# Mutating a nanobody against a Porphyromonas macro domain

The surface covered by the binder lies on a macro domain-containing protein from Porphyromonas and is made mostly of loops. One stretch presents aspartate, methionine, histidine and proline in a row. Another is rich in glycine and carries an isoleucine and a tryptophan. A further short loop segment and a little helix complete the site.

Target sequence, which may be one domain of the protein: MTARQLPNGWQQLSDRSDSQYTPECISVLQENEIFIFGSNLLGRHMGGAARTAHRVFNAEMGVFEGLTGQAYALPTLDKDMHPVTPEALRASFHRLLLFVLDHSKLTFYLTEVGCGIAGWPIEDVRDLLWKAVRELSEEAYELRAMPTNLLIPKRFSKS

Starting nanobody (VHH): QVQLVESGGGLVQAGGSLRLSCVVSGSISRIYRMGWYRQAPGKQRELVAAINYNDIIEYVDSVKGRFTISKDNAKKTVYLQMNSLKPEDTADYFCNLFLDRKTGDTVWGQGTQVTVSS

Predicted starting complex, target first:
């Protein structure tokens, strides 16, 4: 074996099939599956993916970050519904990745957070996600790996 | 600097319509996102509708199908067409420009009152 050694719990994206990326539409999840959606700092889950998270996956109103029901809130908007700063989004990805790694029996589906009304270009969100990966593991970043239990949008896999 | 002037508010009966306008004055190079917000007495300010530089539009669920946001870049104006108005739409309506993601630079208008009577 001559490949670089990944830390436990990481998988190279090159080993994934197309079915191991987040589907464009998620309406049903199995019991151990978690819907990651973009939230605001008041936890008002009233539209877009946040409304789906609340109504379908039991995300709790008022909780702006973390797991409730079968949904994980990731803040992309502040209390005025303006985009958070790039540094705040990267930090939220860092906390998400740590949570995902610490919950290996759950499977997490990351949506295209921040790319709707928050107005983030796909490339910018993708780059912040990969910066957070690098902060956790230089090897995972170099090998283009994600936690084995985290599915990401296909558009976040290309750099 | 940059100023916003809202107009078009007023008193209207339930089922009626109003069109709000927000005229942007001053020198700006780019607007990242334009939005309409509202605040009823004793309530927190909430987003009603927004349009970003890529023309992605979002509405709060309670107004979908009734309200339409649009912009006219040549006139530096953002509009909110409000149809089928309900008493619960009564609020001060504010225009907002979000200019820069990194700095958080934003501009708020003074607001225009919309009152919907039953």
């Amino acid at each position: 074996m001559t490949a670089r050694q990944l830390p436990n719990g990481w998988q190279q994206l090159s080993d994934r099939s197309d079915s191991q990326y987040t589907p464009e539409c998620i309406s049903v999840l199995q019991e151990n599956e978690i819907f990651i959606f973009g939230s605001n700092l008041l936890g008002r889950h009233m539209g877009g993916a946040a409304r789906t998270a609340h109504r379908v996956f039991n995300a709790e109103m008022g909780v702006f970050e973390g797991l409730t029901g079968q949904a994980y809130a990731l803040p992309t908007l502040d209390k005025d519904m303006h985009p958070v700063t790039p540094e705040a989004l990267r930090a939220s990805f860092h906390r998400l990745l740590l949570f995902v790694l610490d919950h290996s029996k759950l499977t997490f589906y990351l949506t295209e957070v921040g790319c709707g009304i928050a107005g983030w270009p796909i490339e910018d969100v993708r780059d912040l996600l990969w910066k957070a990966v690098r902060e956790l593991s230089e090897e995972a970043y170099e090998l283009r790996a994600m936690p084995t239990n985290l599915l990401i949008p296909k558009r976040f896999s290309k750099s | 600097q940059v100023q916003l002037v809202e107009s078009g508010g007023g008193l209207v009966q339930a089922g009626g319509s109003l069109r709000l306008s927000c005229v942007v004055s001053g020198s700006i190079s780019r607007i990242y996102r334009m939005g309409w917000y509202r605040q009823a007495p004793g309530k927190q300010r909430e987003l009603v509708a927004a349009i970003n530089y890529n023309d992605i539009i979002e509405y709060v669920d309670s107004v979908k199908g009734r309200f339409t946001i649009s912009k006219d870049n040549a006139k530096k104006t953002v509009y909110l067409q409000m149809n089928s108005l309900k008493p619960e739409d009564t609020a001060d309506y504010f225009c907002n420009l979000f200019l820069d993601r990194k700095t958080g630079d934003t501009v708020w208008g003074q607001g225009t009152q919309v009152t919907v009577s039953s």

Residues are numbered sequentially along each chain, without an antibody numbering scheme. All structures and binding effects here are computed predictions, and none comes from an experiment. Each mutant is made from the parent, the best design at that point, and compared with it.

## 1. Position 101

Tyrosine in place of Arg101, in CDR3, is predicted to be advantageous. The starting nanobody cannot be placed reliably on the target, whereas the mutant lays Tyr101 against target Pro83, Trp120 and Pro121 and hydrogen bonds to target Asp124. An aromatic ring plausibly suits these nonpolar rings better than a flexible, charged side chain does. This mutant becomes the parent.

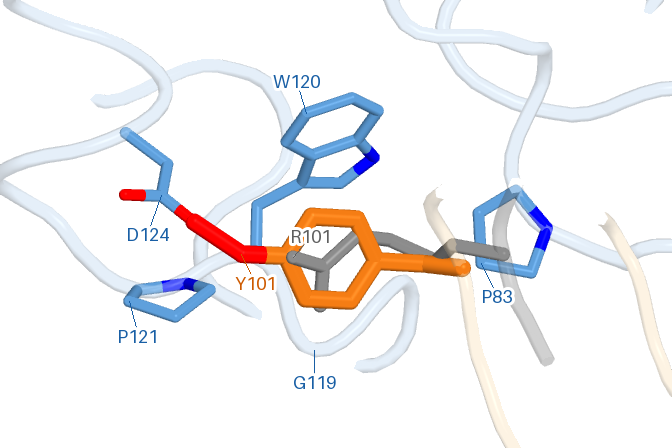
Tyrosine (orange) in place of Arg101 (gray), with target Pro83, Trp120, Pro121 and Asp124 in blue. Here and below, any dashes link polar atoms that lie close in one sampled model; the text goes by what most predictions agree on, which may be fewer bonds.

## 2. Positions 57 and 98

Leucine in place of Ile57 in CDR2, together with leucine in place of Phe98 in CDR3, is predicted to be damaging. In the parent, Ile57 makes no consistent contact, while Phe98 rests against target His82 and Pro83. The mutant has no dependable docking geometry. Loss of the phenyl ring is the likelier cause, but the two mutations are not tested apart. Both are dropped.

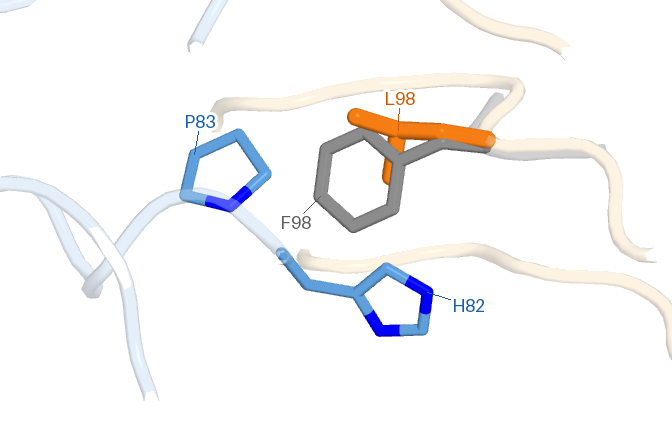
Leucine in place of Phe98, with target His82 and Pro83.

## 3. Position 104

Arginine in place of Gly104, in CDR3, is predicted to be tolerated, with no clear change. Glycine has no regular partner, whereas arginine forms a salt bridge with target Asp78, hydrogen bonds to the backbone of target Pro83 and lies against Thr85 nearby. The cost of ordering and desolvating a long side chain may offset these additions. The parent keeps Gly104.

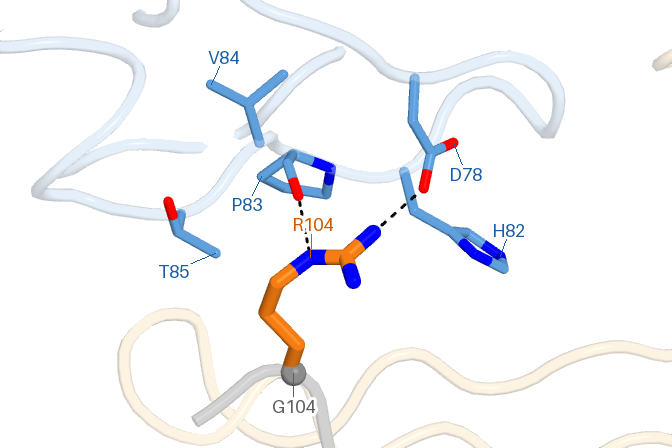
Arginine in place of Gly104, with target Asp78, Pro83 and Thr85.

## 4. Position 102

With tyrosine in place of Lys102 in CDR3, the predicted effect is severely damaging. The lysine only grazes target Pro86 and Asp124, yet the mutant loses its defined placement. Attraction between lysine and aspartate could matter, or the ring may fit poorly, but such faint contacts do not explain so large a loss. Lys102 stays.

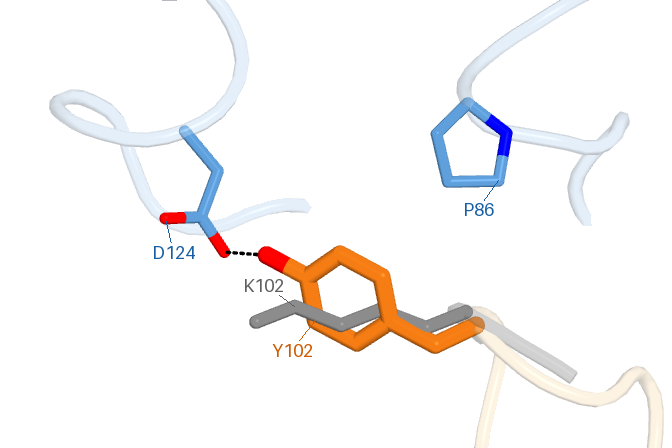
Tyrosine in place of Lys102, with target Pro86 and Asp124.

## 5. Position 52

Aspartate in place of Asn52, in CDR2, is predicted to be very damaging. Asn52 hydrogen bonds to the backbone of target Gly116, and the mutant yields no trustworthy complex. Aspartate has nearly the same shape but lacks the amide's hydrogen bond donor, and its charge would probably be unwelcome near backbone carbonyls. The asparagine is retained.

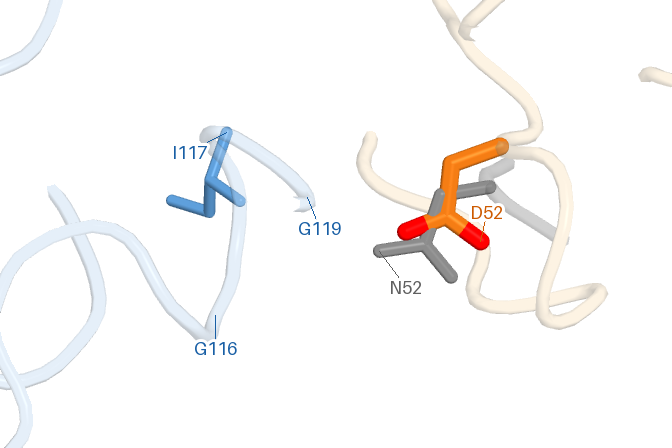
Aspartate in place of Asn52, with target Gly116, Ile117 and Gly119.

## 6. Positions 33 and 102

This mutant has tyrosine in place of Arg33 in CDR1 and histidine in place of Lys102 in CDR3, a pair predicted to be neutral. Arg33 hydrogen bonds to the backbones of target Met81 and Ile117. Tyrosine keeps the first bond, loses the second and leans on target Met81 and His82. His102 brushes only target Pro86.

Elsewhere, binder Val60 meets target Met46, and binder Tyr101 reaches target Pro86. Gains and losses may cancel, and neither mutation is carried forward.

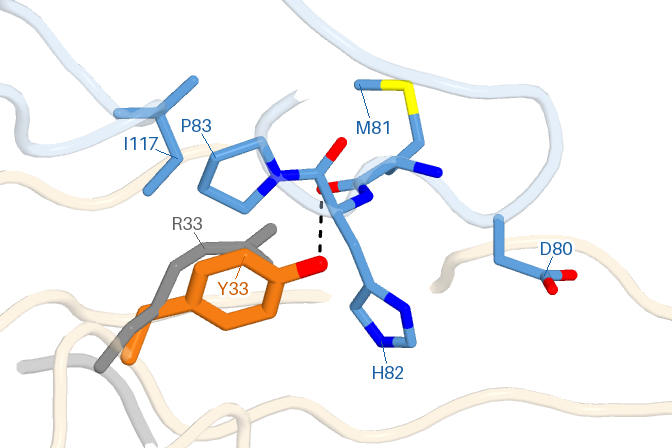
Tyrosine in place of Arg33, with target Met81, His82 and Ile117.

## 7. Position 50

Valine in place of Ala50, in CDR2, is predicted to be tolerated without benefit. Alanine sits against target Ile117, while valine, though larger, only skims it. Binder Arg33 also gains contact with target Pro83. Either small nonpolar side chain seems acceptable here, and the parent is unchanged.

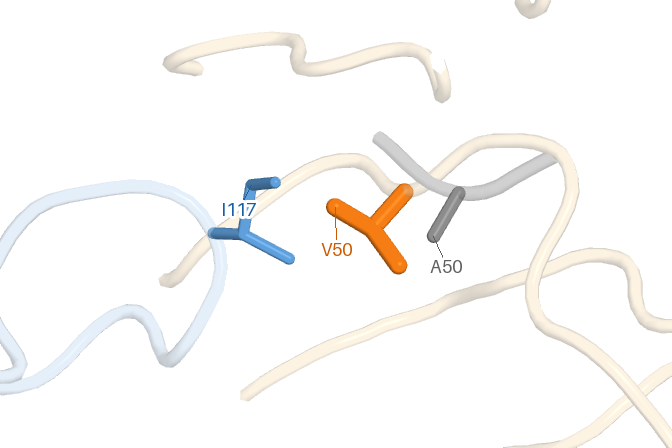
Valine in place of Ala50, with target Ile117.

## 8. Position 101

For methionine in place of Tyr101, the prediction is essentially no change. Methionine still covers target Pro83 and Trp120, but gives up the contact with target Pro121 and the hydrogen bond to Asp124. This suggests that nonpolar coverage matters more here than the hydroxyl or aromaticity itself. Tyr101 remains in the parent.

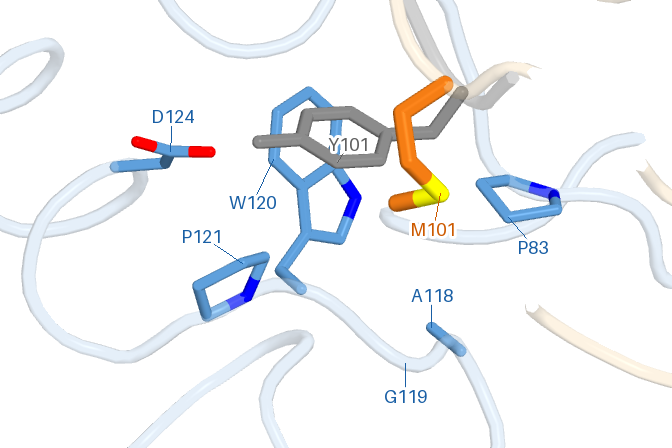
Methionine in place of Tyr101, with target Pro83, Trp120, Pro121 and Asp124.

## 9. Positions 53 and 96

Combining phenylalanine in place of Tyr53 in CDR2 with tyrosine in place of Asn96 in CDR3 is predicted to be highly damaging. Tyr53 lies on target Gly119 and hydrogen bonds to its backbone, while Asn96 hydrogen bonds to target His82. The mutant no longer docks convincingly. One mutation removes a hydroxyl and the other swaps a small amide for a bulky ring, so either or both could be responsible. Neither is kept.

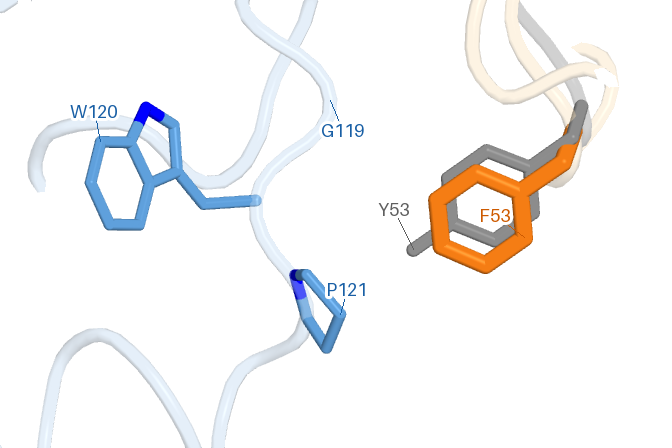
Phenylalanine in place of Tyr53, with target Gly119, Trp120 and Pro121.

## 10. Position 33

Leucine in place of Arg33 is predicted to be strongly advantageous. Arginine's hydrogen bonds to the backbones of target Met81 and Ile117 give way to close packing against target His82 and Ile117. Binder Ile56 also settles onto that isoleucine.

Leucine thus spans the two main target loops. A compact hydrophobic group probably fits between them without the cost of burying a charge. Shape may count too, since the larger tyrosine brought no gain when paired with His102. This mutant, with Leu33 and Tyr101, becomes the parent.

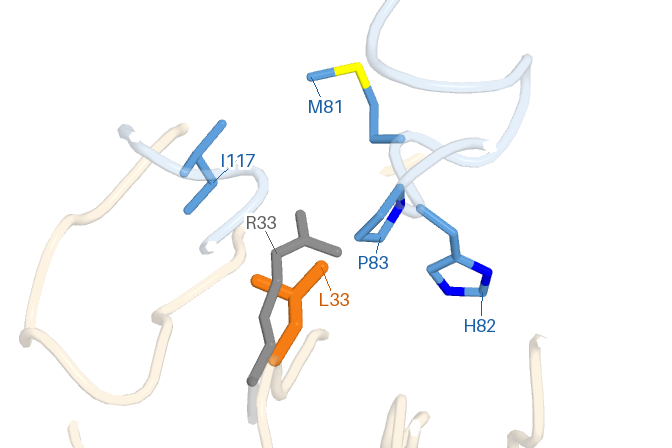
Leucine in place of Arg33, with target Met81, His82, Pro83 and Ile117.

## 11. Position 30

Serine in place of Arg30, in CDR1, is predicted to be neutral. Neither side chain engages the target consistently. Nearby, binder Tyr32 gains contact with target Pro83 and hydrogen bonds to the backbones of target Ala118 and Gly119, but these bring no overall improvement. Arg30 stays.

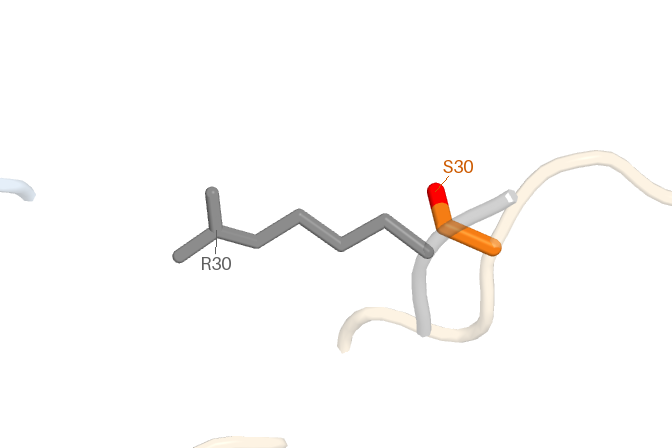
Serine in place of Arg30, with no target residue near enough to show.

## 12. Position 58

Asparagine in place of Glu58, in CDR2, is predicted to be damaging. Both residues lie against target Ile117, and binder Tyr32 even gains packing and a backbone hydrogen bond at target Gly119. The contacts leave the loss unexplained, although glutamate's extra length or its charge may be useful. The mutation is discarded.

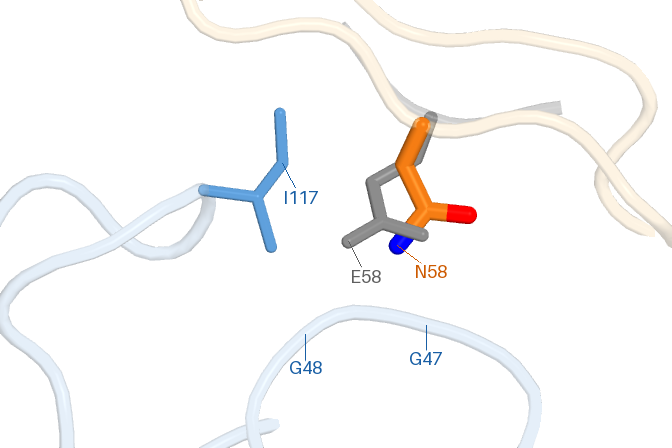
Asparagine in place of Glu58, with target Gly47, Gly48 and Ile117.

## 13. Position 101

Putting serine in place of Tyr101 is predicted to be severely damaging. Coverage of target Pro83, Trp120 and Pro121 is lost along with the bond to Asp124, leaving glancing contact with target Pro83, Val84 and Thr85. Serine is probably too small and polar for this patch. Taken with arginine and methionine, it points to a need for a large, uncharged, mostly nonpolar side chain. The parent keeps tyrosine.

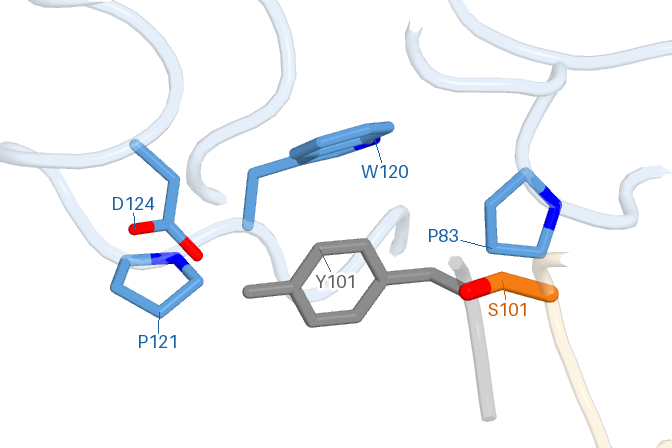
Serine in place of Tyr101, with target Pro83, Trp120, Pro121 and Asp124.

## 14. Position 33

With aspartate in place of Leu33, the mutation is predicted to be very damaging. Leucine nestles against target His82 and Ile117, whereas the mutant finds no reliable position. Aspartate branches much as leucine does, so the likely problem is a carboxylate held against nonpolar surface and backbone carbonyls. Arginine, though also charged, could at least donate hydrogen bonds there. Leu33 is retained.

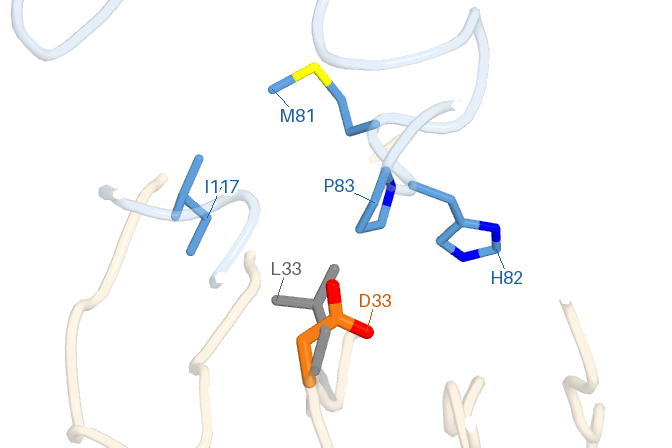
Aspartate in place of Leu33, overlaid on the parent's pose, with target Met81, His82, Pro83 and Ile117.

## 15. Position 50

Valine in place of Ala50, now in a parent carrying Leu33, is again predicted to be tolerated with no net change. This time alanine makes the fainter contact with target Ile117 and valine the fuller one. Since neither arrangement shifts the outcome, closer packing from this position appears to add little. Ala50 stays.

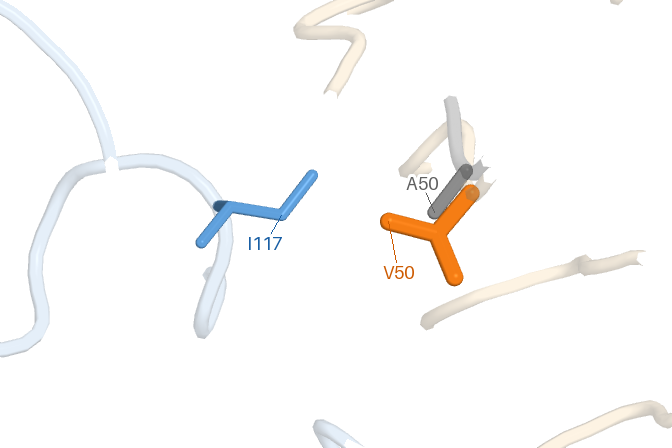
Valine in place of Ala50, beside target Ile117.

## 16. Positions 31 and 99

Leucine in place of Ile31 in CDR1 and arginine in place of Leu99 in CDR3 are together predicted to be advantageous. Neither position holds a lasting target contact before or after. Binder Tyr32, however, now rests on target Gly119 and hydrogen bonds to the backbones of target Ala118 and Gly119.

The effect may be indirect, through loop conformation. Similar Tyr32 contacts appear without benefit in mutants 11 and 12, so they are at most a partial explanation, and neither mutation can be credited alone. Both pass into the new parent.

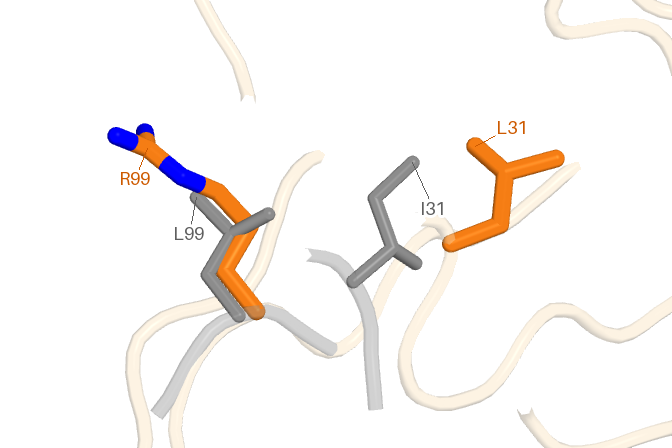
Leucine in place of Ile31 and arginine in place of Leu99, with no target residue near enough to show.

## 17. Positions 104 and 106

Arginine in place of Gly104 with serine in place of Thr106, both in CDR3, is predicted to be neutral. Arginine again pairs with target Asp78, bonds to the backbone of target Pro83 and lies along target Thr85. Serine, like threonine, only grazes target His82. As in mutant 3, the added salt bridge brings no evident advantage, and the parent stands.

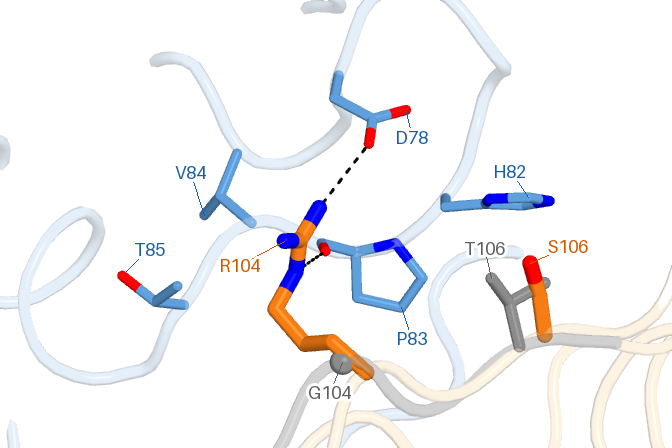
Arginine in place of Gly104 and serine in place of Thr106, with target Asp78, His82, Pro83 and Thr85.

## 18. Positions 59 and 106

Phenylalanine in place of Tyr59 in CDR2, alongside serine in place of Thr106, is predicted to be tolerated, leaving the design about level. Old and new side chains alike make marginal contact, position 59 with target Met46 and position 106 with target His82. Binder Tyr101 adds packing against target Asp124. These conservative mutations seem too peripheral to matter, and neither is adopted.

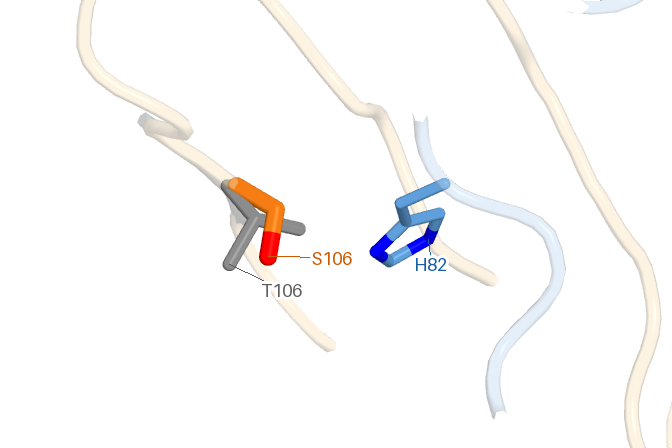
Serine in place of Thr106, with target His82.

## The resulting design

Mutant 16 is the best design overall. It carries leucine in place of Ile31, leucine in place of Arg33, arginine in place of Leu99 and tyrosine in place of Arg101. It is predicted to be far better than the starting nanobody, and its interface is modelled with confidence.

Final sequence: QVQLVESGGGLVQAGGSLRLSCVVSGSISRLYLMGWYRQAPGKQRELVAAINYNDIIEYVDSVKGRFTISKDNAKKTVYLQMNSLKPEDTADYFCNLFRDYKTGDTVWGQGTQVTVSS

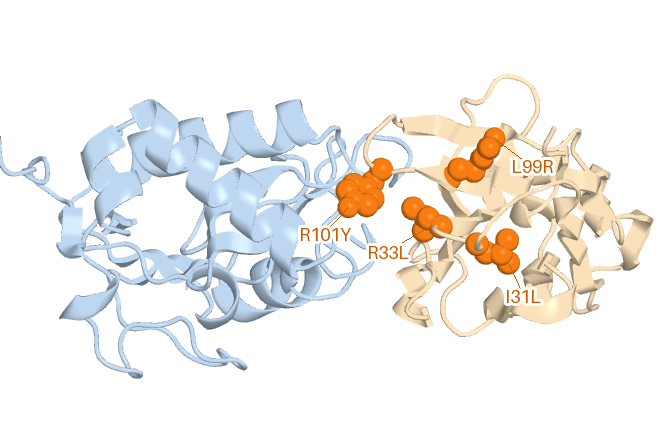
The whole final complex, with the target pale blue, the binder pale orange and side chains that differ from the start as orange spheres.

## What this target wants from a binder

The predictions favor nonpolar coverage of two patches. At binder position 33 they prefer a compact aliphatic side chain, leucine, between target His82 and Ile117. At position 101 they prefer a large uncharged one, tyrosine or methionine, over target Pro83 and Trp120.

Around these, they favor neutral hydrogen bonding groups facing the backbone of the target's Gly116 to Gly119 loop, supplied by binder Asn52, Tyr32 and Tyr53. Binder Asn96 and Phe98 meet target His82 and appear worth keeping, although they and Tyr53 are tested only in double mutants. Binder Glu58 and Lys102 fare better than their single replacements, and Leu31 with Arg99 helps as a pair. In the binder's framework, Tyr37, Leu47 and Lys64 also contact the target but remain untested.

The predictions argue against aspartate at binder positions 33 and 52, a small polar residue at 101, asparagine at 58 and tyrosine at 102. They give no clear reward for a salt bridge from position 104 or extra bulk at 50, so a new contact alone is weak grounds for keeping a mutation.